Designing a minibinder against a ketosteroid isomerase-like protein

The target, a ketosteroid isomerase-like protein from Actinomycetes: MSTTTTSTALDVVSAYHAAWTSGDLDSAIALVADDVVVHAPGEDVIGKEAYREYLGGFLQIMTGHTPLAAFGDDQQAVLFYFPHTPVTQSAPASERFVVSDGKIKESHLVFDRLSYAPPEEAH

The starting binder, a helical protein of 63 residues: SRRIRRFFKENPKARETSHYLYGLIKSGIYSEEESFSWLNRQYGVSRKDFKEILKEVKKEINQ

Computed backbone of the complex, before any changes:
């Protein structure tokens, strides 16, 4: 769903999310600023090219997703969703985005790393 | 390498998990060290062979 007259941060982020979750990295990255900063639980991801590699890495393991909520105003948007991988469909993720000049400039990613661990054989 | 391809053929779950761990590394969810530790615990993979596993997975993805 898109707005009719102006691009809000939610419009930008929704287009970005739809693009990359369908595997269209080129369209997703076109909505990201060259100097983007992504604050993730590990190390920060800095710059558009590093961000492309980051998303591409996740696409290698993603099997789908379950969107739960999306909110935003003119400058920020928040998504809450469950990415699916071969090992989990219930690991929550949330991303808070700052959008400037129609491009994602900053995001803050929260996700449950332990839920992605591969299953171990019994001891 | 030929040793790693044989390992994957003899251990198809290890091959599948190695591809998954590669994706976790590239997405920043797991470190290389965490992924090595997992394969070492589960299959006894040496650090040298782990590096070769990552190379082999990369080749398989690009095919």

The site includes a target helix bearing Gly57, Phe58, Gln60 and Ile61, a loop around Pro86, and a stretch from Phe111 to Glu121. The binder meets it with its second helix, the following loop and its third helix. All structures and binding outcomes here come from computation rather than experiment. Each variant alters the current lead, meaning the best binder so far, initially the starting design.

1. Binder Leu24 rests against target Ile61, and binder Glu34 forms a salt bridge with target Arg113. Does changing leucine 24 to glutamine and glutamate 34 to arginine sacrifice binding strength? Result: Yes, predicted strength is sacrificed, and the variant is dropped. No reliable binding geometry emerges. Lost hydrophobic contact or repulsion between the arginines could be responsible.

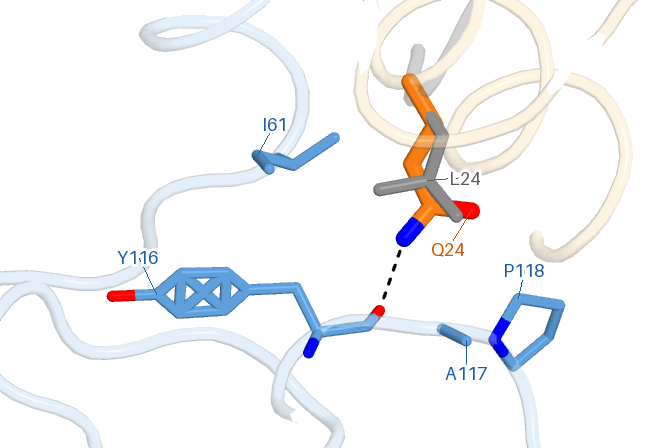
Leucine 24 to glutamine, with the old side chain gray, the new one orange, and target Ile61, Tyr116, Ala117 and Pro118 blue. Here and below, any dashes link polar atoms that lie close in one sampled model; the text counts only contacts that most of the models share.

2. Binder Tyr22, in the second helix, lies against target Gln60. How would you characterise the outcome of tyrosine 22 to isoleucine? Result: Predicted binding is essentially unchanged, so the current lead stays. Isoleucine only grazes Gln60, suggesting that the ring's contact contributes little.

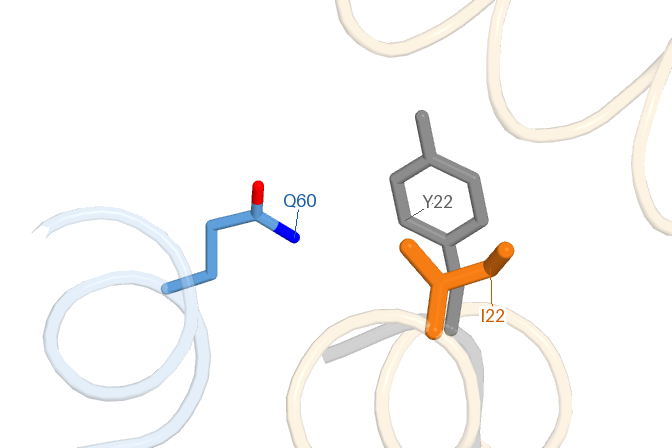
Tyrosine 22 to isoleucine, beside target Gln60.

3. Binder Thr17 and Trp38 both touch target Pro118, and Trp38 also meets target Glu120. Is threonine 17 to aspartate with tryptophan 38 to phenylalanine an upgrade over the current lead? Result: No, it is a predicted sideways move and is not kept. Aspartate hardly reaches Pro118, while phenylalanine retains both of tryptophan's partners, so a smaller ring seems sufficient for those contacts.

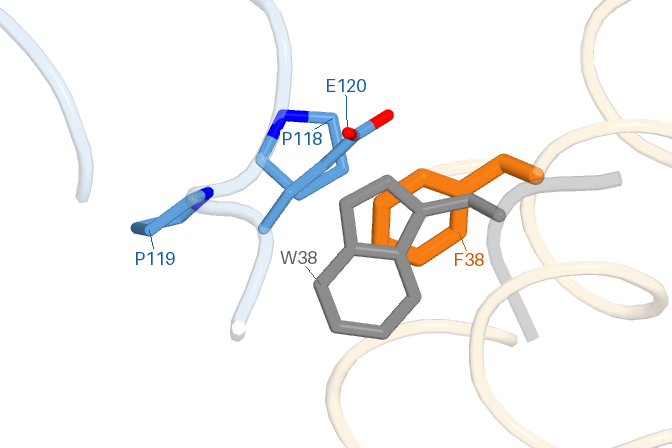
Tryptophan 38 to phenylalanine, with target Pro118, Pro119 and Glu120.

4. Binder Gln42, in the third helix, touches target Glu121 and hydrogen-bonds to its backbone. Does glutamine 42 to histidine weaken or strengthen the association? Result: It is predicted to do neither, and the current lead stays. Histidine bonds to the side chain and backbone of target Glu120, apparently an even trade.

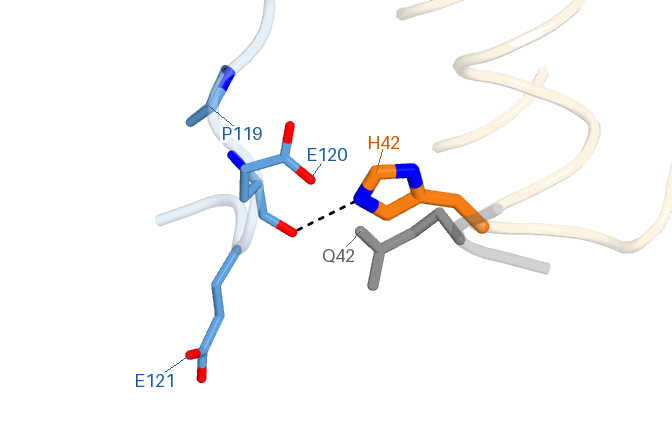
Glutamine 42 to histidine, with target Pro119, Glu120 and Glu121.

5. Binder Gln42 therefore keeps its bond to target Glu121. What happens to affinity on changing glutamine 42 to arginine? Result: Predicted affinity holds steady, and glutamine remains. Despite its opposite charge, arginine only brushes target Glu120. This position seems to matter little.

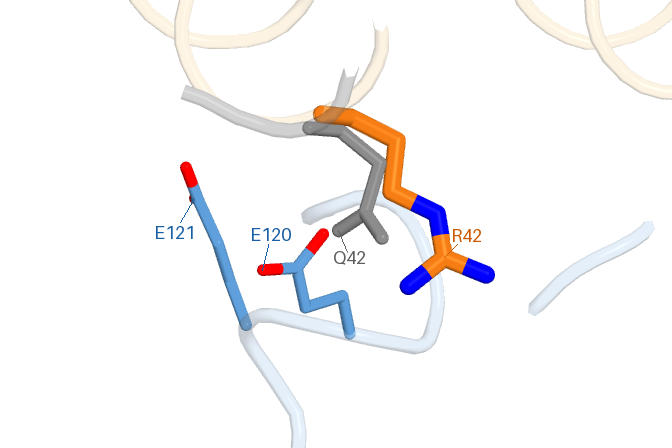
Glutamine 42 to arginine, near target Glu120 and Glu121.

6. Binder Tyr22 touches target Gln60. In the binder's loop, Ile29 contacts target Phe58, Phe111 and Tyr116, and its backbone bonds to target Arg113. Is tyrosine 22 to asparagine with isoleucine 29 to valine likely to strengthen binding? Result: No, the pair is predicted to be neutral and is not kept. The Gln60 contact fades and the backbone bond disappears, but valine retains the aromatic partners, which may suffice here.

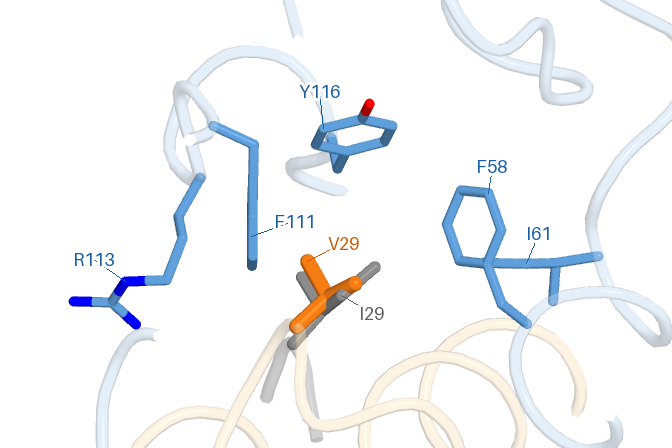
Isoleucine 29 to valine, among target Phe58, Phe111, Arg113 and Tyr116.

7. In the binder's second helix, Leu21 touches target Pro118, while Gly23 skims target Gly57, Gln60 and Ile61. Does changing leucine 21 to aspartate and glycine 23 to proline sacrifice strength? Result: Yes, computed strength falls, and both are discarded. The binder cannot be placed reliably. Proline may distort the helix, and aspartate puts charge at a nonpolar contact, but their effects cannot be separated.

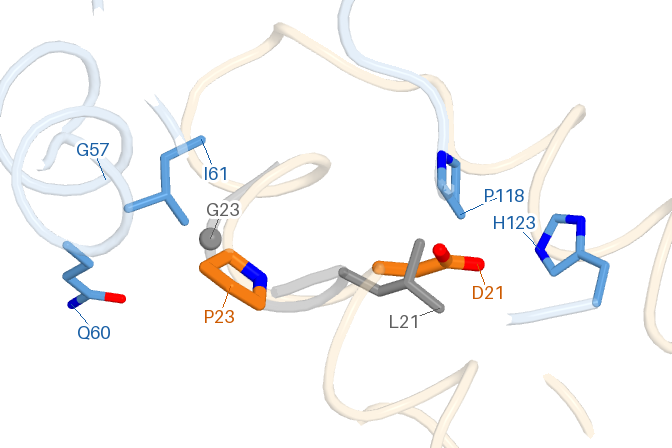
Glycine 23 to proline and leucine 21 to aspartate, with target Gly57, Gln60, Ile61 and Pro118.

8. Binder Ser27, late in the second helix, sits against target Gly57 and Phe58. How would you characterise the outcome of serine 27 to methionine? Result: Predicted binding improves, and this becomes the current lead. Methionine also reaches target Tyr54 and Ile61, probably filling hydrophobic space that serine leaves empty. Elsewhere, binder His19 gains a hydrogen bond to target Gln60, while binder Tyr20 loses one to target Thr85.

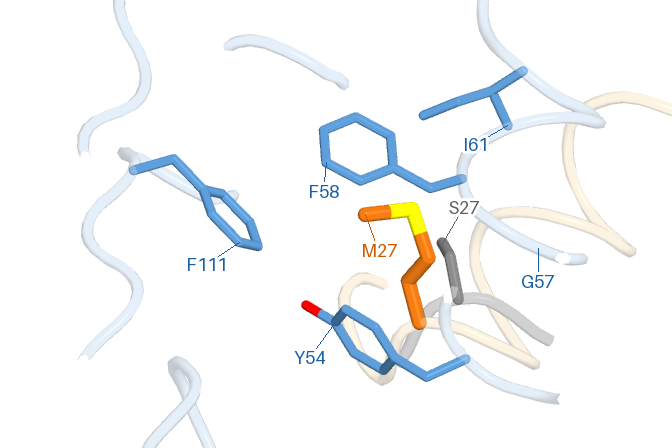
Serine 27 to methionine, among target Tyr54, Gly57, Phe58, Ile61 and Phe111.

9. Binder Arg2, in the first helix, has no lasting target contact, while Tyr30 in the binder's loop touches target Ala117 and Pro118. Is arginine 2 to asparagine with tyrosine 30 to glutamine an upgrade? Result: Yes, it is a predicted upgrade, and both carry forward. Glutamine retains the Pro118 contact, which binder Leu24 now shares. That added packing may help, but neither substitution can be credited alone.

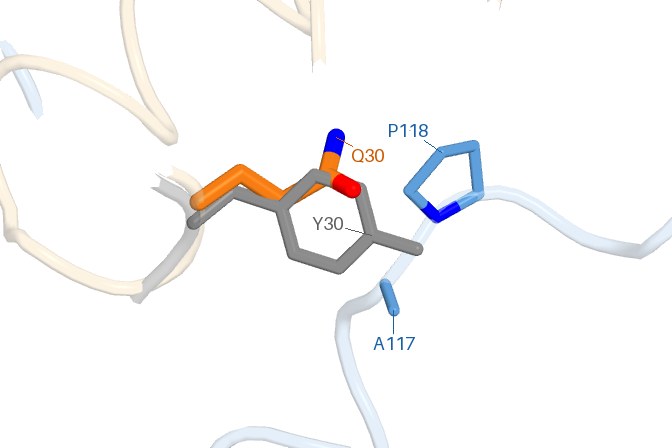
Tyrosine 30 to glutamine, beside target Ala117 and Pro118.

10. Binder Trp38, in the third helix, now leans on target Pro118 and bonds to the backbone of target Pro119. Does tryptophan 38 to glutamine weaken or strengthen the association? Result: It strengthens the modelled association and joins the current lead. Glutamine itself makes no persistent target contact. Binder Tyr22, Ile29 and Lys58 gain contacts with target Gly57, Ala117 and Glu53 respectively, while binder Tyr20 and Leu21 lose some. Removing the aromatic ring may let the binder settle differently.

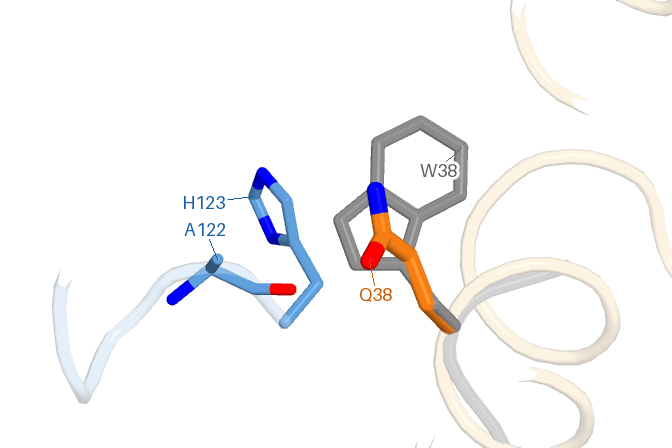
Tryptophan 38 to glutamine, with the old binder overlaid on the new pose, near target Ala122 and His123.

11. Binder Met27 now nestles among target Tyr54, Phe58 and Phe111. What happens to affinity on changing methionine 27 to serine? Result: Predicted affinity falls sharply, so methionine stays. Serine reaches only target Gly57 and Phe58, and the binder shifts, supporting the idea that this aromatic patch needs filling.

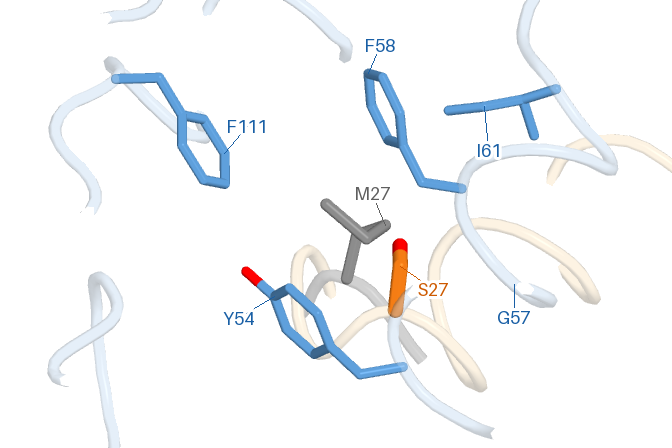
Methionine 27 to serine, among target Tyr54, Gly57, Phe58 and Phe111.

12. Binder Gly23 lies just within reach of target Gly57, Gln60 and Ile61. Is glycine 23 to asparagine likely to strengthen binding? Result: No, it is predicted to weaken binding greatly, and glycine stays. No dependable arrangement emerges, perhaps because the helices approach too closely to admit this side chain.

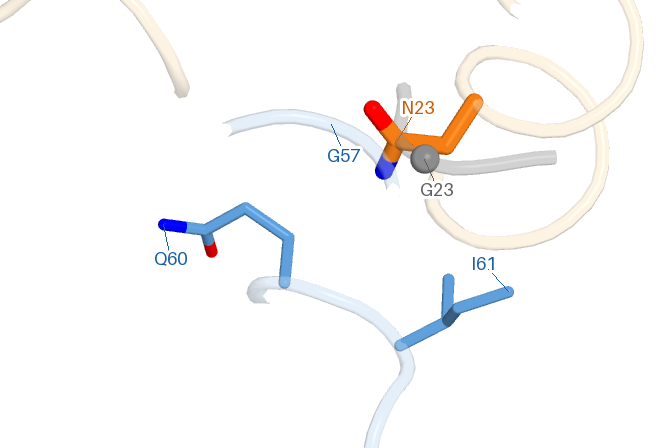
Glycine 23 to asparagine, facing target Gly57, Gln60 and Ile61.

13. Binder Lys26 forms a salt bridge with target Glu53 and touches target Gly57. In the binder's fourth helix, Asn62 hydrogen-bonds to target Arg52. Does changing lysine 26 to histidine and asparagine 62 to isoleucine sacrifice strength? Result: Yes, much predicted strength is lost, and the current lead stands. Both replacements make only glancing contact. Losing either polar interaction, or both, could explain the drop.

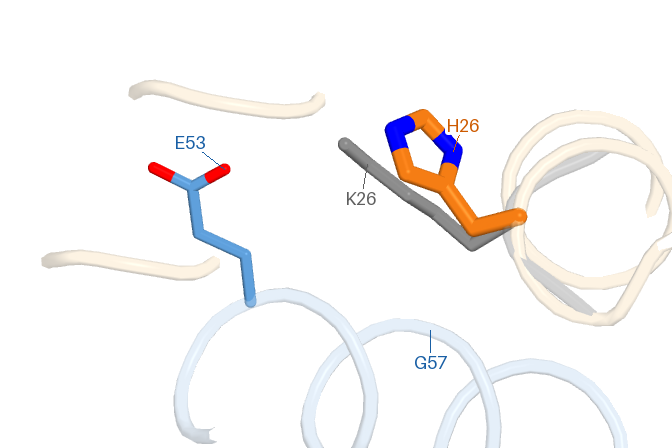
Lysine 26 to histidine, near target Glu53 and Gly57.

14. Binder Met27 still contacts target Tyr54, Phe58 and Phe111. How would you characterise the outcome of methionine 27 to leucine? Result: Computed binding is about the same, and methionine is retained. Leucine meets those rings plus target Gly57 and Ile61, so a similarly sized hydrophobic side chain appears to serve equally well.

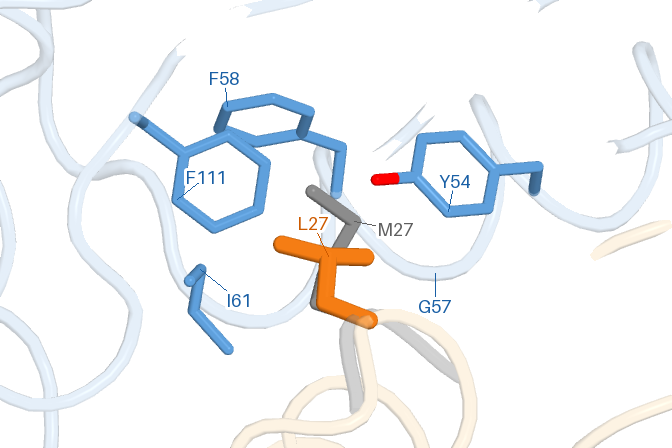
Methionine 27 to leucine, among target Tyr54, Gly57, Phe58, Ile61 and Phe111.

15. Binder Ile29 now lies against target Arg113, Tyr116 and Ala117. Is isoleucine 29 to valine, on its own, an upgrade? Result: No, it is a predicted downgrade, and isoleucine stays. The shorter valine loses the Arg113 contact. Its tolerance in variant 6 may reflect the loop's different partners there, or the accompanying substitution.

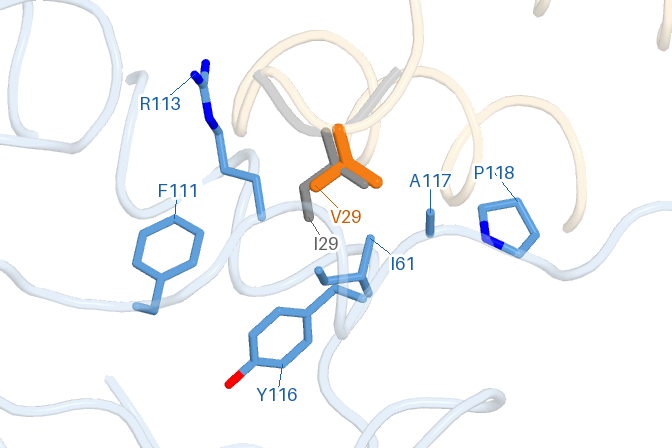
Isoleucine 29 to valine, with target Arg113, Tyr116 and Ala117.

16. Binder Lys26 pairs with target Glu53, and binder Met27 meets target Tyr54, Phe58 and Phe111. Does lysine 26 to serine with methionine 27 to tryptophan weaken or strengthen the association? Result: It weakens the predicted association and is dropped. Tryptophan keeps the aromatic partners, reaches target Leu109 and bonds to the Tyr54 backbone. However, the salt bridge disappears, and binder Lys58 and Asn62 lose contacts with target Glu53 and Arg52. Lost charge, added bulk or both may be responsible.

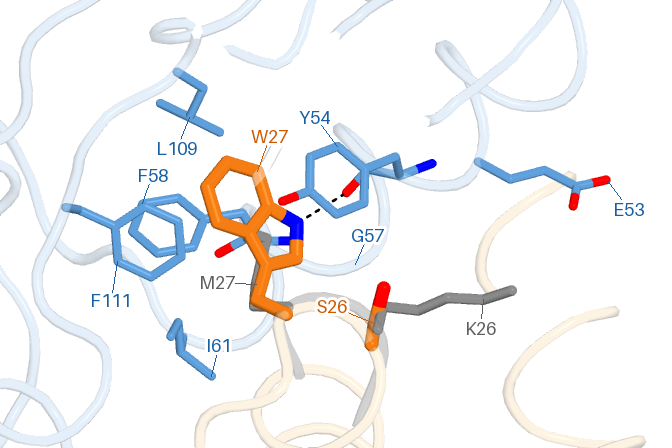
Methionine 27 to tryptophan and lysine 26 to serine, with target Glu53, Tyr54, Phe58, Leu109 and Phe111.

The best design is variant 10, combining arginine 2 to asparagine, serine 27 to methionine, tyrosine 30 to glutamine and tryptophan 38 to glutamine. Its interface is modelled with confidence, and its predicted binding is far better than the starting design's.

Its sequence: SNRIRRFFKENPKARETSHYLYGLIKMGIQSEEESFSQLNRQYGVSRKDFKEILKEVKKEINQ

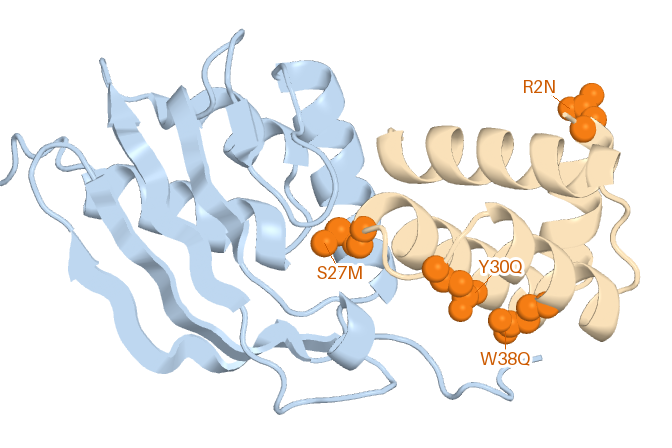
The final complex, with the target pale blue, the binder pale orange and side chains that differ from the start as orange spheres.

The predictions favor a medium-sized hydrophobic side chain, methionine or leucine, at binder position 27, against target Tyr54, Phe58 and Phe111. They also favor glycine at binder position 23, close to the target helix, and isoleucine at 29, reaching target Arg113, Tyr116 and Ala117. At binder position 38, glutamine is preferred to tryptophan despite making no lasting contact.

Paired substitutions suggest, less directly, keeping binder Leu24 against target Ile61, binder Lys26 opposite target Glu53, and binder Asn62 bonded to target Arg52. Binder positions 22 and 42 appear tolerant, at least in the starting design. The predictions argue against shrinking binder residues 27 or 29 in the final interface, putting asparagine or proline at 23, and removing the polar partners of target Arg52 and Glu53.